Researcher: The target is ketosteroid isomerase from Cyanophyceae: MKPFHFLAAMALILTVGCNAVGQTSVHNETPAPSKKAVVEASFQQWQDGTGSPFELLSEDMRWTISGFNTYAGTYTREPFEEELIAPFSERVEEPLRPTQWQVYEDDDVVIIHFDAETTLINGEQYRNSYAWFFTFEDEEVTEVTAFLDMPAFEEVLEIEVRQPMN

The starting minibinder is: SALEEVKRMSDEEVLKAQSRARHRAPAYRNMLQAARERGFSPKIVDYIERILAEAEEEFRLARRVVRERLGDEYAEPLN

The predicted pose of the binder on its target:
């Protein structure tokens, strides 16, 4: 659980209203942003530590990890968090961050491909290259298919986390 | 040329380029296969074909320069 990502963003918005900061962003006179622009903004927020592309996911989303390994398969929201995201998060010293990305949109599909890195709790550097198909329904992402170097990801999940009895 | 641009990279730069392209190419190849199987639009397929070709070319060129300048032990395996 990330207790205050959302709260910090909401508090900033309220503060901006009092101090007029971000008036152009609250004066929404432009058309709704494209799916490409929405995804690009989410990646910028991810890089900055102010948000995440996971915020685009619908409650009933399905996330498919492509490939032939223990973690490949299709996950709903709770298994996705419990079996992939939380165990990975336990094994990094800092949140994973994208270093560069490109986005392509056609109709209700958005491709985002990106490089990302972090430092692991064993002191080693993790680097990977990802590609995700986002399928939108209305304003939300209902399906993701993800491609990455799965051996590199799997090695992270094998790192031992804290030994309580030694 | 693309080769001449890669040859102008420092040793550190060309090793990084080799590594990134090595990881990108198989991911994009699998993405292309999935896009074709799912019947995604010709625009989507064409885009993936282009970025895959770019990654494969970058890997080939970077790997070649790494082998020539730094030796075979620094070259990533072909994928």
């Amino acid at each position: 659980m990330k207790p205050f990502h959302f709260l910090a963003a909401m508090a900033l918005i309220l503060t901006v209203g009092c101090n007029a900061v971000g008036q152009t962003s609250v004066h929404n006179e432009t058309p709704a942003p494209s799916k490409k622009a929405v995804v690009e903004a989410s990646f910028q927020q991810w890089q900055d530590g102010t948000g995440s592309p996971f915020e685009l996911l619908s409650e009933d989303m399905r996330w498919t990890i492509s490939g032939f390994n223990t973690y490949a398969g299709t996950y709903t929201r709770e298994p996705f968090e419990e079996e992939l995201i939380a165990p990975f998060s336990e094994r990094v010293e800092e949140p994973l961050r994208p270093t560069q990305w490109q986005v392509y949109e056609d109709d209700d599909v958005v491709i985002i491909h990106f490089d990302a890195e972090t430092t692991l709790i064993n002191g080693e550097q993790y680097r990977n290259s990802y590609a995700w198909f986002f399928t939108f329904e209305d304003e939300e992402v209902t399906e993701v298919t993800a491609f990455l170097d799965m051996p590199a990801f799997e090695e992270v999940l094998e790192i031992e986390v804290r030994q309580p009895m030694n | 040329s693309a080769l001449e641009e890669v040859k102008r990279m420092s040793d550190e730069e060309v090793l990084k380029a080799q590594s990134r392209a090595r990881h990108r190419a198989p991911a994009y190849r699998n993405m292309l296969q999935a896009a074709r199987e799912r019947g995604f639009s010709p625009k989507i397929v064409d885009y993936i074909e282009r970025i895959l070709a770019e990654a494969e070319e970058e890997f080939r060129l970077a790997r070649r320069v790494v082998r020539e300048r730094l030796g075979d032990e620094y070259a990533e395996p072909l994928n």

Modeller: Every structure and binding effect here is computed rather than measured.

Researcher: What does F40→L do, in the binder's loop between helices 2 and 3?

Modeller: It is predicted to improve binding greatly. F40 rests on target V109 and F133, while leucine also reaches D106 and I111. A smaller, branched hydrophobic side chain may fit this patch better, although other contacts shift too: binder H23 gains target P151, and binder R24 loses its salt bridge to target D115. This variant becomes the reference, the design that edits are made on and compared with.

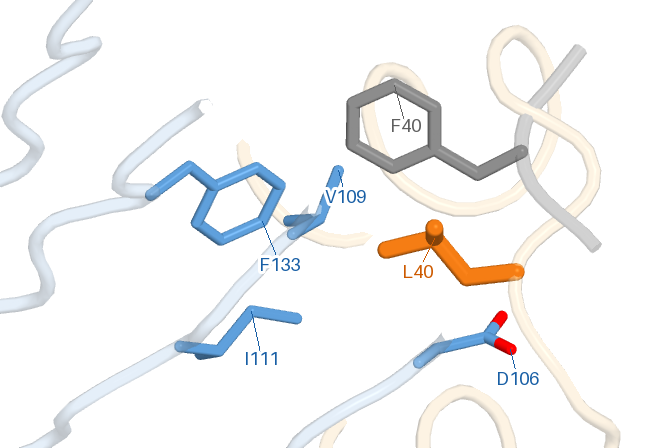
F40→L, with the old side chain in gray, the new one in orange and target D106, V109, I111 and F133 in blue. Throughout, dashed lines are the polar contacts of just the one model drawn; the text counts only contacts that most of the models share.

Researcher: How about H23→R, in helix 2?

Modeller: Predicted binding is about the same. Both side chains lie against target D149 and P151, and arginine replaces the hydrogen bond to D149 with a salt bridge. That looks like an even trade, and H23 stays.

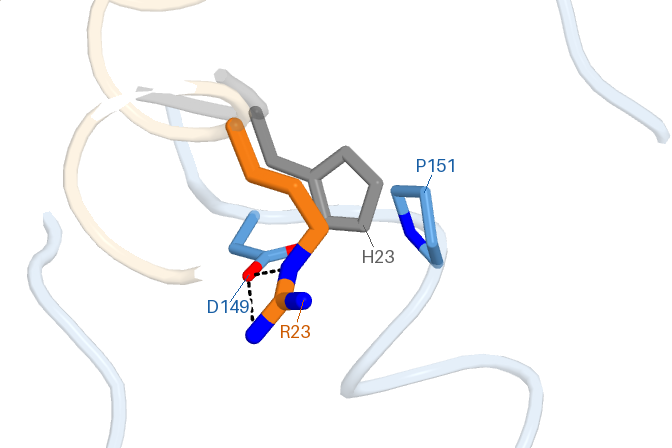
H23→R beside target D149 and P151.

Researcher: And R38→A, farther along that helix?

Modeller: That is computed to be strongly unfavorable. In the reference, R38 hydrogen-bonds to target T135. Alanine makes no lasting contact, and binder L40 loses target I111. This round alone cannot say whether the hydrogen bond or the side chain's bulk is what is missed. R38 is kept.

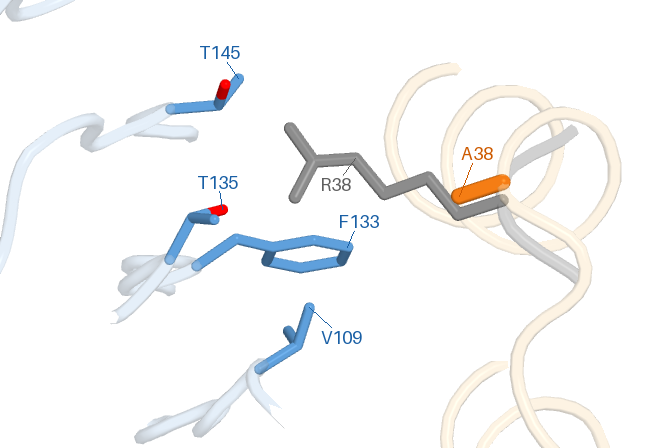
R38→A with target V109, F133, T135 and T145.

Researcher: What happens with I44→D, in helix 3?

Modeller: It is predicted to impair binding severely. I44 sits against target Y104 and I111, whereas the aspartate variant cannot be placed reliably on the target. The likely reason is the cost of stripping water from a charge and pressing it against a largely nonpolar surface. I44 remains.

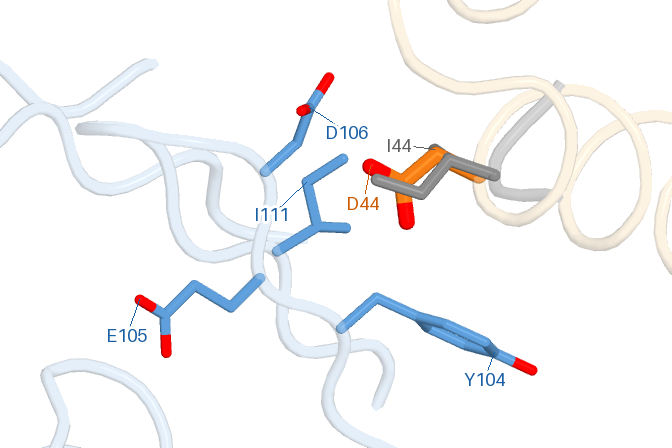
I44→D overlaid on the reference pose, with target Y104, E105, D106 and I111.

Researcher: Back in helix 2, what about R20→H?

Modeller: This edit is predicted to boost binding. Arginine only grazes target D149, while histidine settles against N128 and D149 and hydrogen-bonds to the latter. The compact polar ring seems to suit this spot in the present design. H20 joins L40 in the reference.

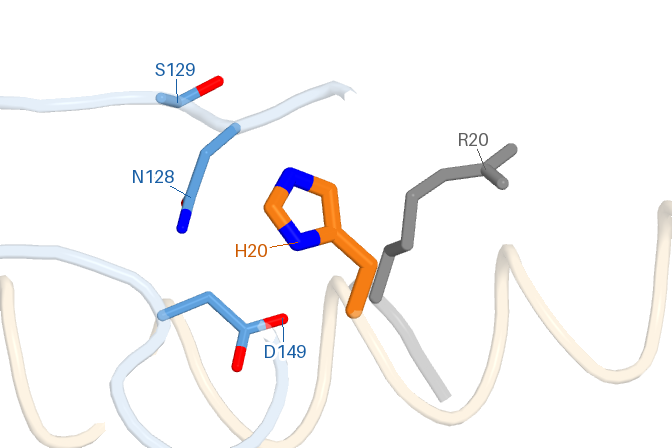
R20→H near target N128, S129 and D149.

Researcher: And R24→L, one helical turn on?

Modeller: It is computed to be favorable. R24 touches target S129, and leucine keeps that contact while adding D149. Since the arginine has no salt bridge to the target in the reference, a shorter, uncharged side chain may cover the surface at little cost. L24 is carried forward.

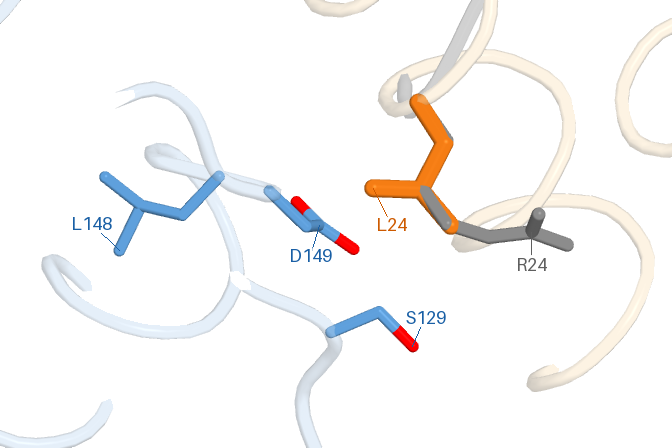
R24→L with target S129, L148 and D149.

Researcher: What does H23→R do with H20 and L24 in place?

Modeller: Again it is computed to be roughly neutral. Arginine keeps the contact with target P151 and swaps the D149 hydrogen bond for salt bridges to both D149 and E155. Surface charge pairs compete with water, which may explain why they add nothing here. The reference keeps H23.

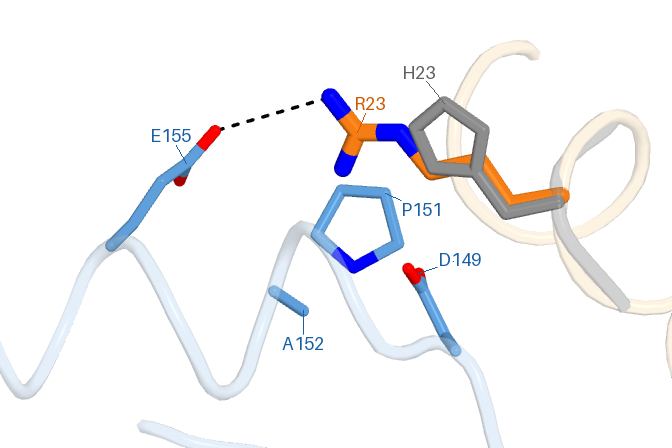
H23→R with target D149, P151, A152 and E155.

Researcher: How does M31→L fare, in helix 2?

Modeller: Predicted binding hardly moves. Methionine lies on target A131, F133 and F147, and leucine gives up F133. Neighbors may compensate, since binder A34 picks up target F133 and binder A27 meets target F147, though some other contacts lapse. M31 stays.

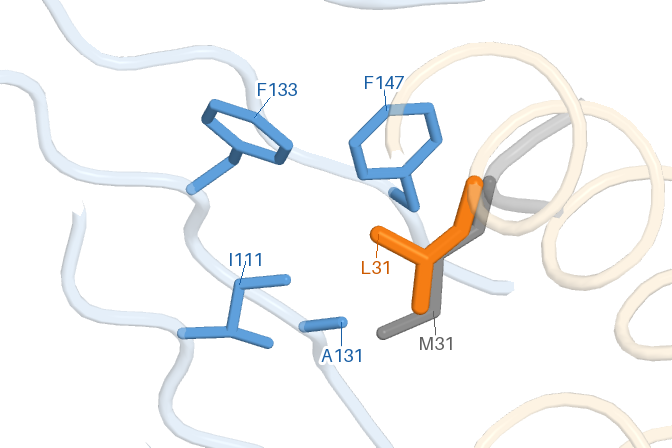
M31→L among target I111, A131, F133 and F147.

Researcher: What about Y47→R, in helix 3?

Modeller: No real change in binding is predicted. Tyrosine touches target Q102, Y104 and H113 and hydrogen-bonds to H113, while arginine retains only Y104. Binder L40 and I44 also lose target I111. The contacts do not explain why this costs so little. Y47 is retained.

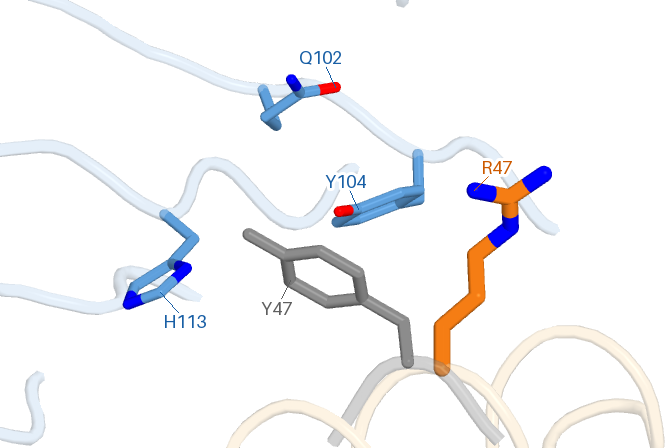
Y47→R with target Q102, Y104 and H113.

Researcher: And S19→R, in helix 2?

Modeller: It is computed to make little difference. Serine just brushes target D149, and arginine brushes D149 and E155. The position appears too peripheral for a firm charge pair, and S19 remains.

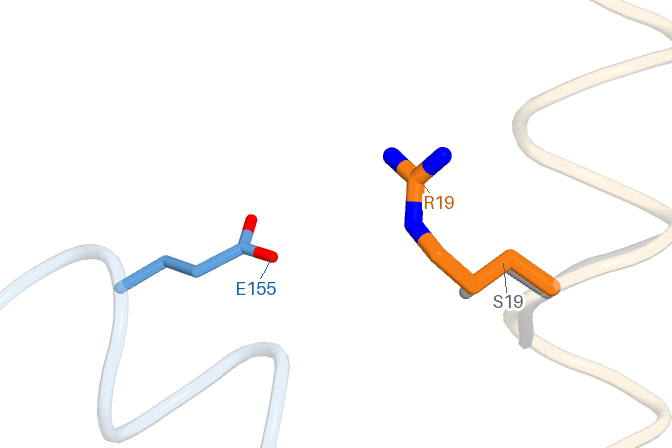
S19→R near target E155.

Researcher: What does I51→L do, in helix 3?

Modeller: It leaves predicted binding about level. Either isomer rests on target H113, so the branching seems unimportant. Binder Y47 loses its hydrogen bond to that histidine, another sign that the bond is dispensable. I51 stays.

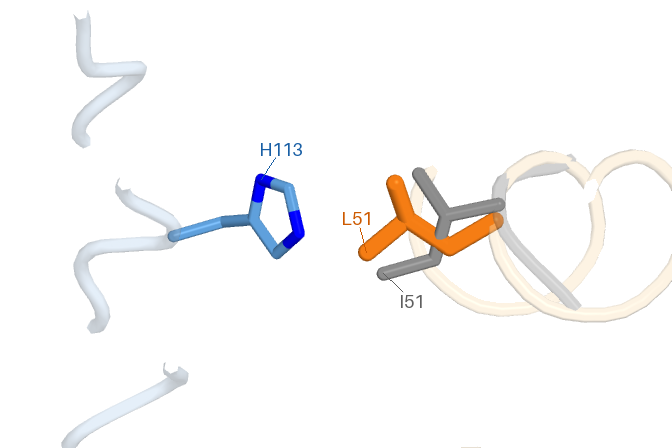
I51→L beside target H113.

Researcher: Returning to position 31, how about M31→W?

Modeller: This is computed to be about neutral. Tryptophan keeps target A131 and F147, loses F133 and adds I111 and H113. Nearby contacts rearrange, with binder L40 leaving target I111 and binder R38 losing its hydrogen bond. The site seems to accommodate a larger hydrophobic group without rewarding it, and M31 is kept.

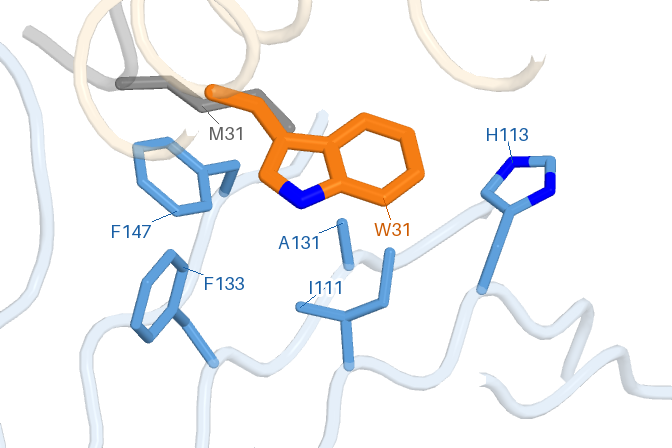
M31→W with target I111, H113, A131, F133 and F147.

Researcher: And K7→Y, in helix 1?

Modeller: Binding is predicted to be essentially unchanged. Neither lysine nor tyrosine has a persistent contact with the target, which fits a position outside the interface. The reference stands.

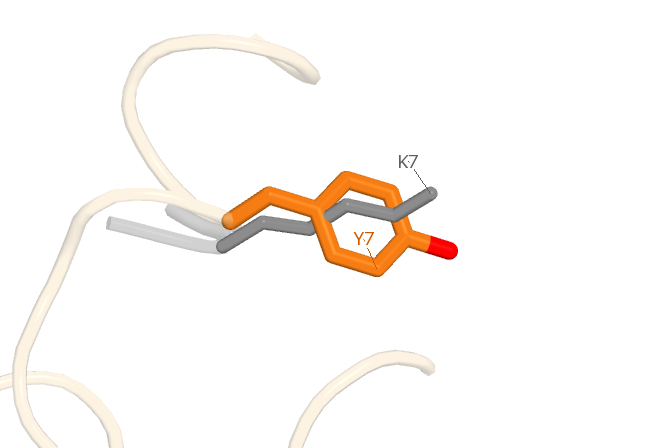
K7→Y, with no target residue close enough to be drawn.

Researcher: What happens with A35→H, in helix 2?

Modeller: It is predicted to diminish binding sharply. Both residues touch target F133, but with histidine, binder Y28 no longer nestles against target H113, binder N30 leaves target F147, and binder L40 leaves target D106. New contacts elsewhere, including a hydrogen bond from binder H20 to target S129, apparently do not compensate. The larger, polar ring may push the helix out of its close fit. A35 stays.

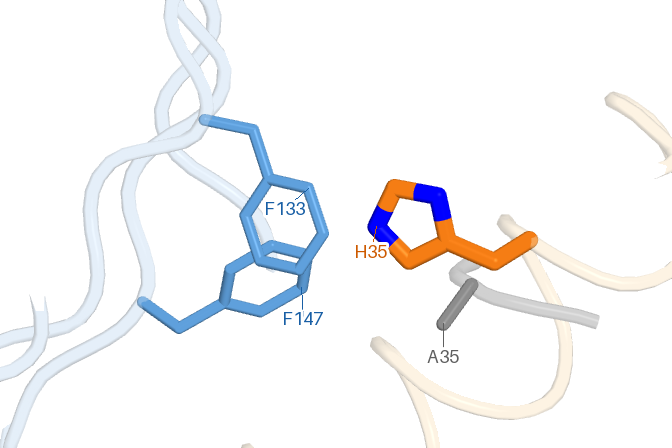
A35→H beside target F133 and F147.

Researcher: What about H20→R, restoring the starting residue?

Modeller: Little change in binding is predicted. Histidine's contacts with target N128 and D149 disappear, and arginine sits near the like charge of target R127, so the contacts do not account for the result. Histidine's earlier advantage comes with arginine at binder position 24 and may depend on that neighbor. H20 remains in the reference.

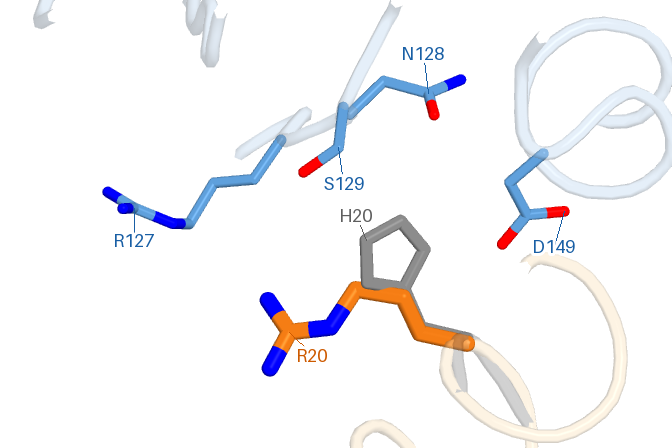
H20→R with target R127, N128, S129 and D149.

Researcher: How does R38→V fare?

Modeller: It is computed to be roughly neutral. Valine loses the hydrogen bond to target T135 and only skims V109, while binder L40 gains target F133. Alanine lacks the same bond, so that loss alone cannot explain its large penalty. Some bulk beyond a methyl group may be what counts. R38 is retained.

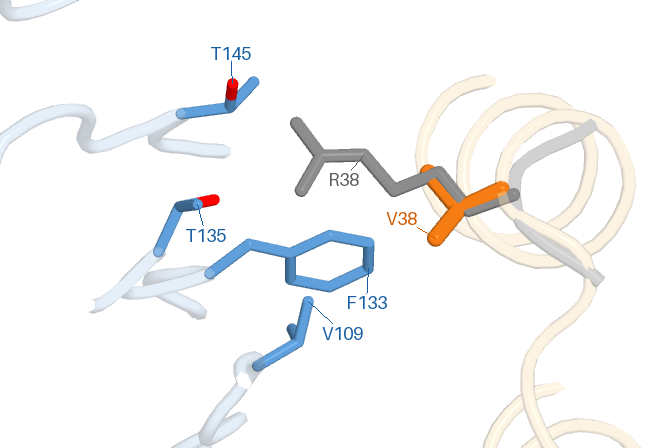
R38→V with target V109, F133, T135 and T145.

Researcher: And M31→R?

Modeller: That edit is computed to be highly unfavorable. Methionine covers target A131, F133 and F147, but with arginine no dependable bound arrangement emerges. Since leucine and tryptophan are both tolerated, charge on this nonpolar patch is a likelier cause than size. M31 stays.

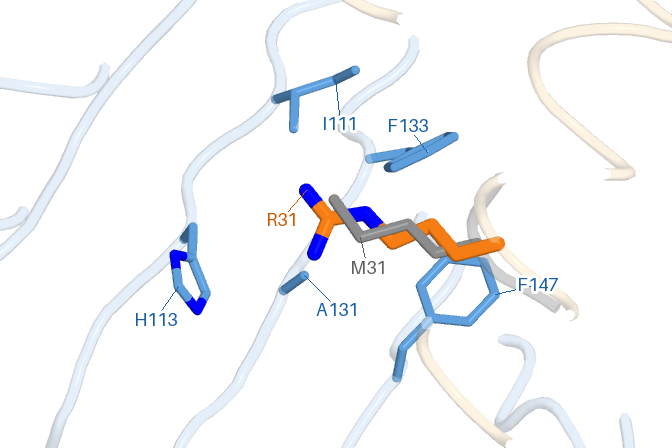
M31→R overlaid on the reference pose, with target I111, H113, A131, F133 and F147.

Researcher: Which design ranks best overall?

Modeller: The one carrying F40→L, R20→H and R24→L, which together are predicted to improve binding greatly over the start, with a confidently modelled interface. Its sequence is: SALEEVKRMSDEEVLKAQSHARHLAPAYRNMLQAARERGLSPKIVDYIERILAEAEEEFRLARRVVRERLGDEYAEPLN

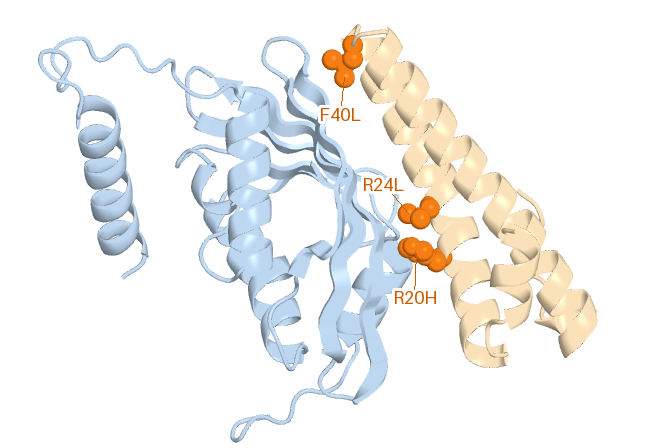
The final complex, with the target in pale blue, the binder in pale orange and the side chains that differ from the start as orange spheres.

Researcher: So what does this target want from a binder?

Modeller: The predictions favor hydrophobic cover for the target's strands, supplied by helices 2 and 3 and their connecting loop. On the binder, that means leucine at 40 against target V109 and I111, isoleucine at 44 against target Y104 and I111, and methionine, leucine or tryptophan at 31 against target A131 and F147. They also favor a small residue at 35, facing target F133, and more bulk than alanine at 38. Around target D149, they favor leucine at binder position 24 and, depending on context, histidine at 20, while 23 takes histidine or arginine.

The edits to avoid, by these predictions, are those that put a charge at 31 or 44, crowd 35 or trim 38 to alanine. Extra salt bridges at the rim bring no computed gain, and the hydrogen bonds from binder R38 and Y47 appear optional.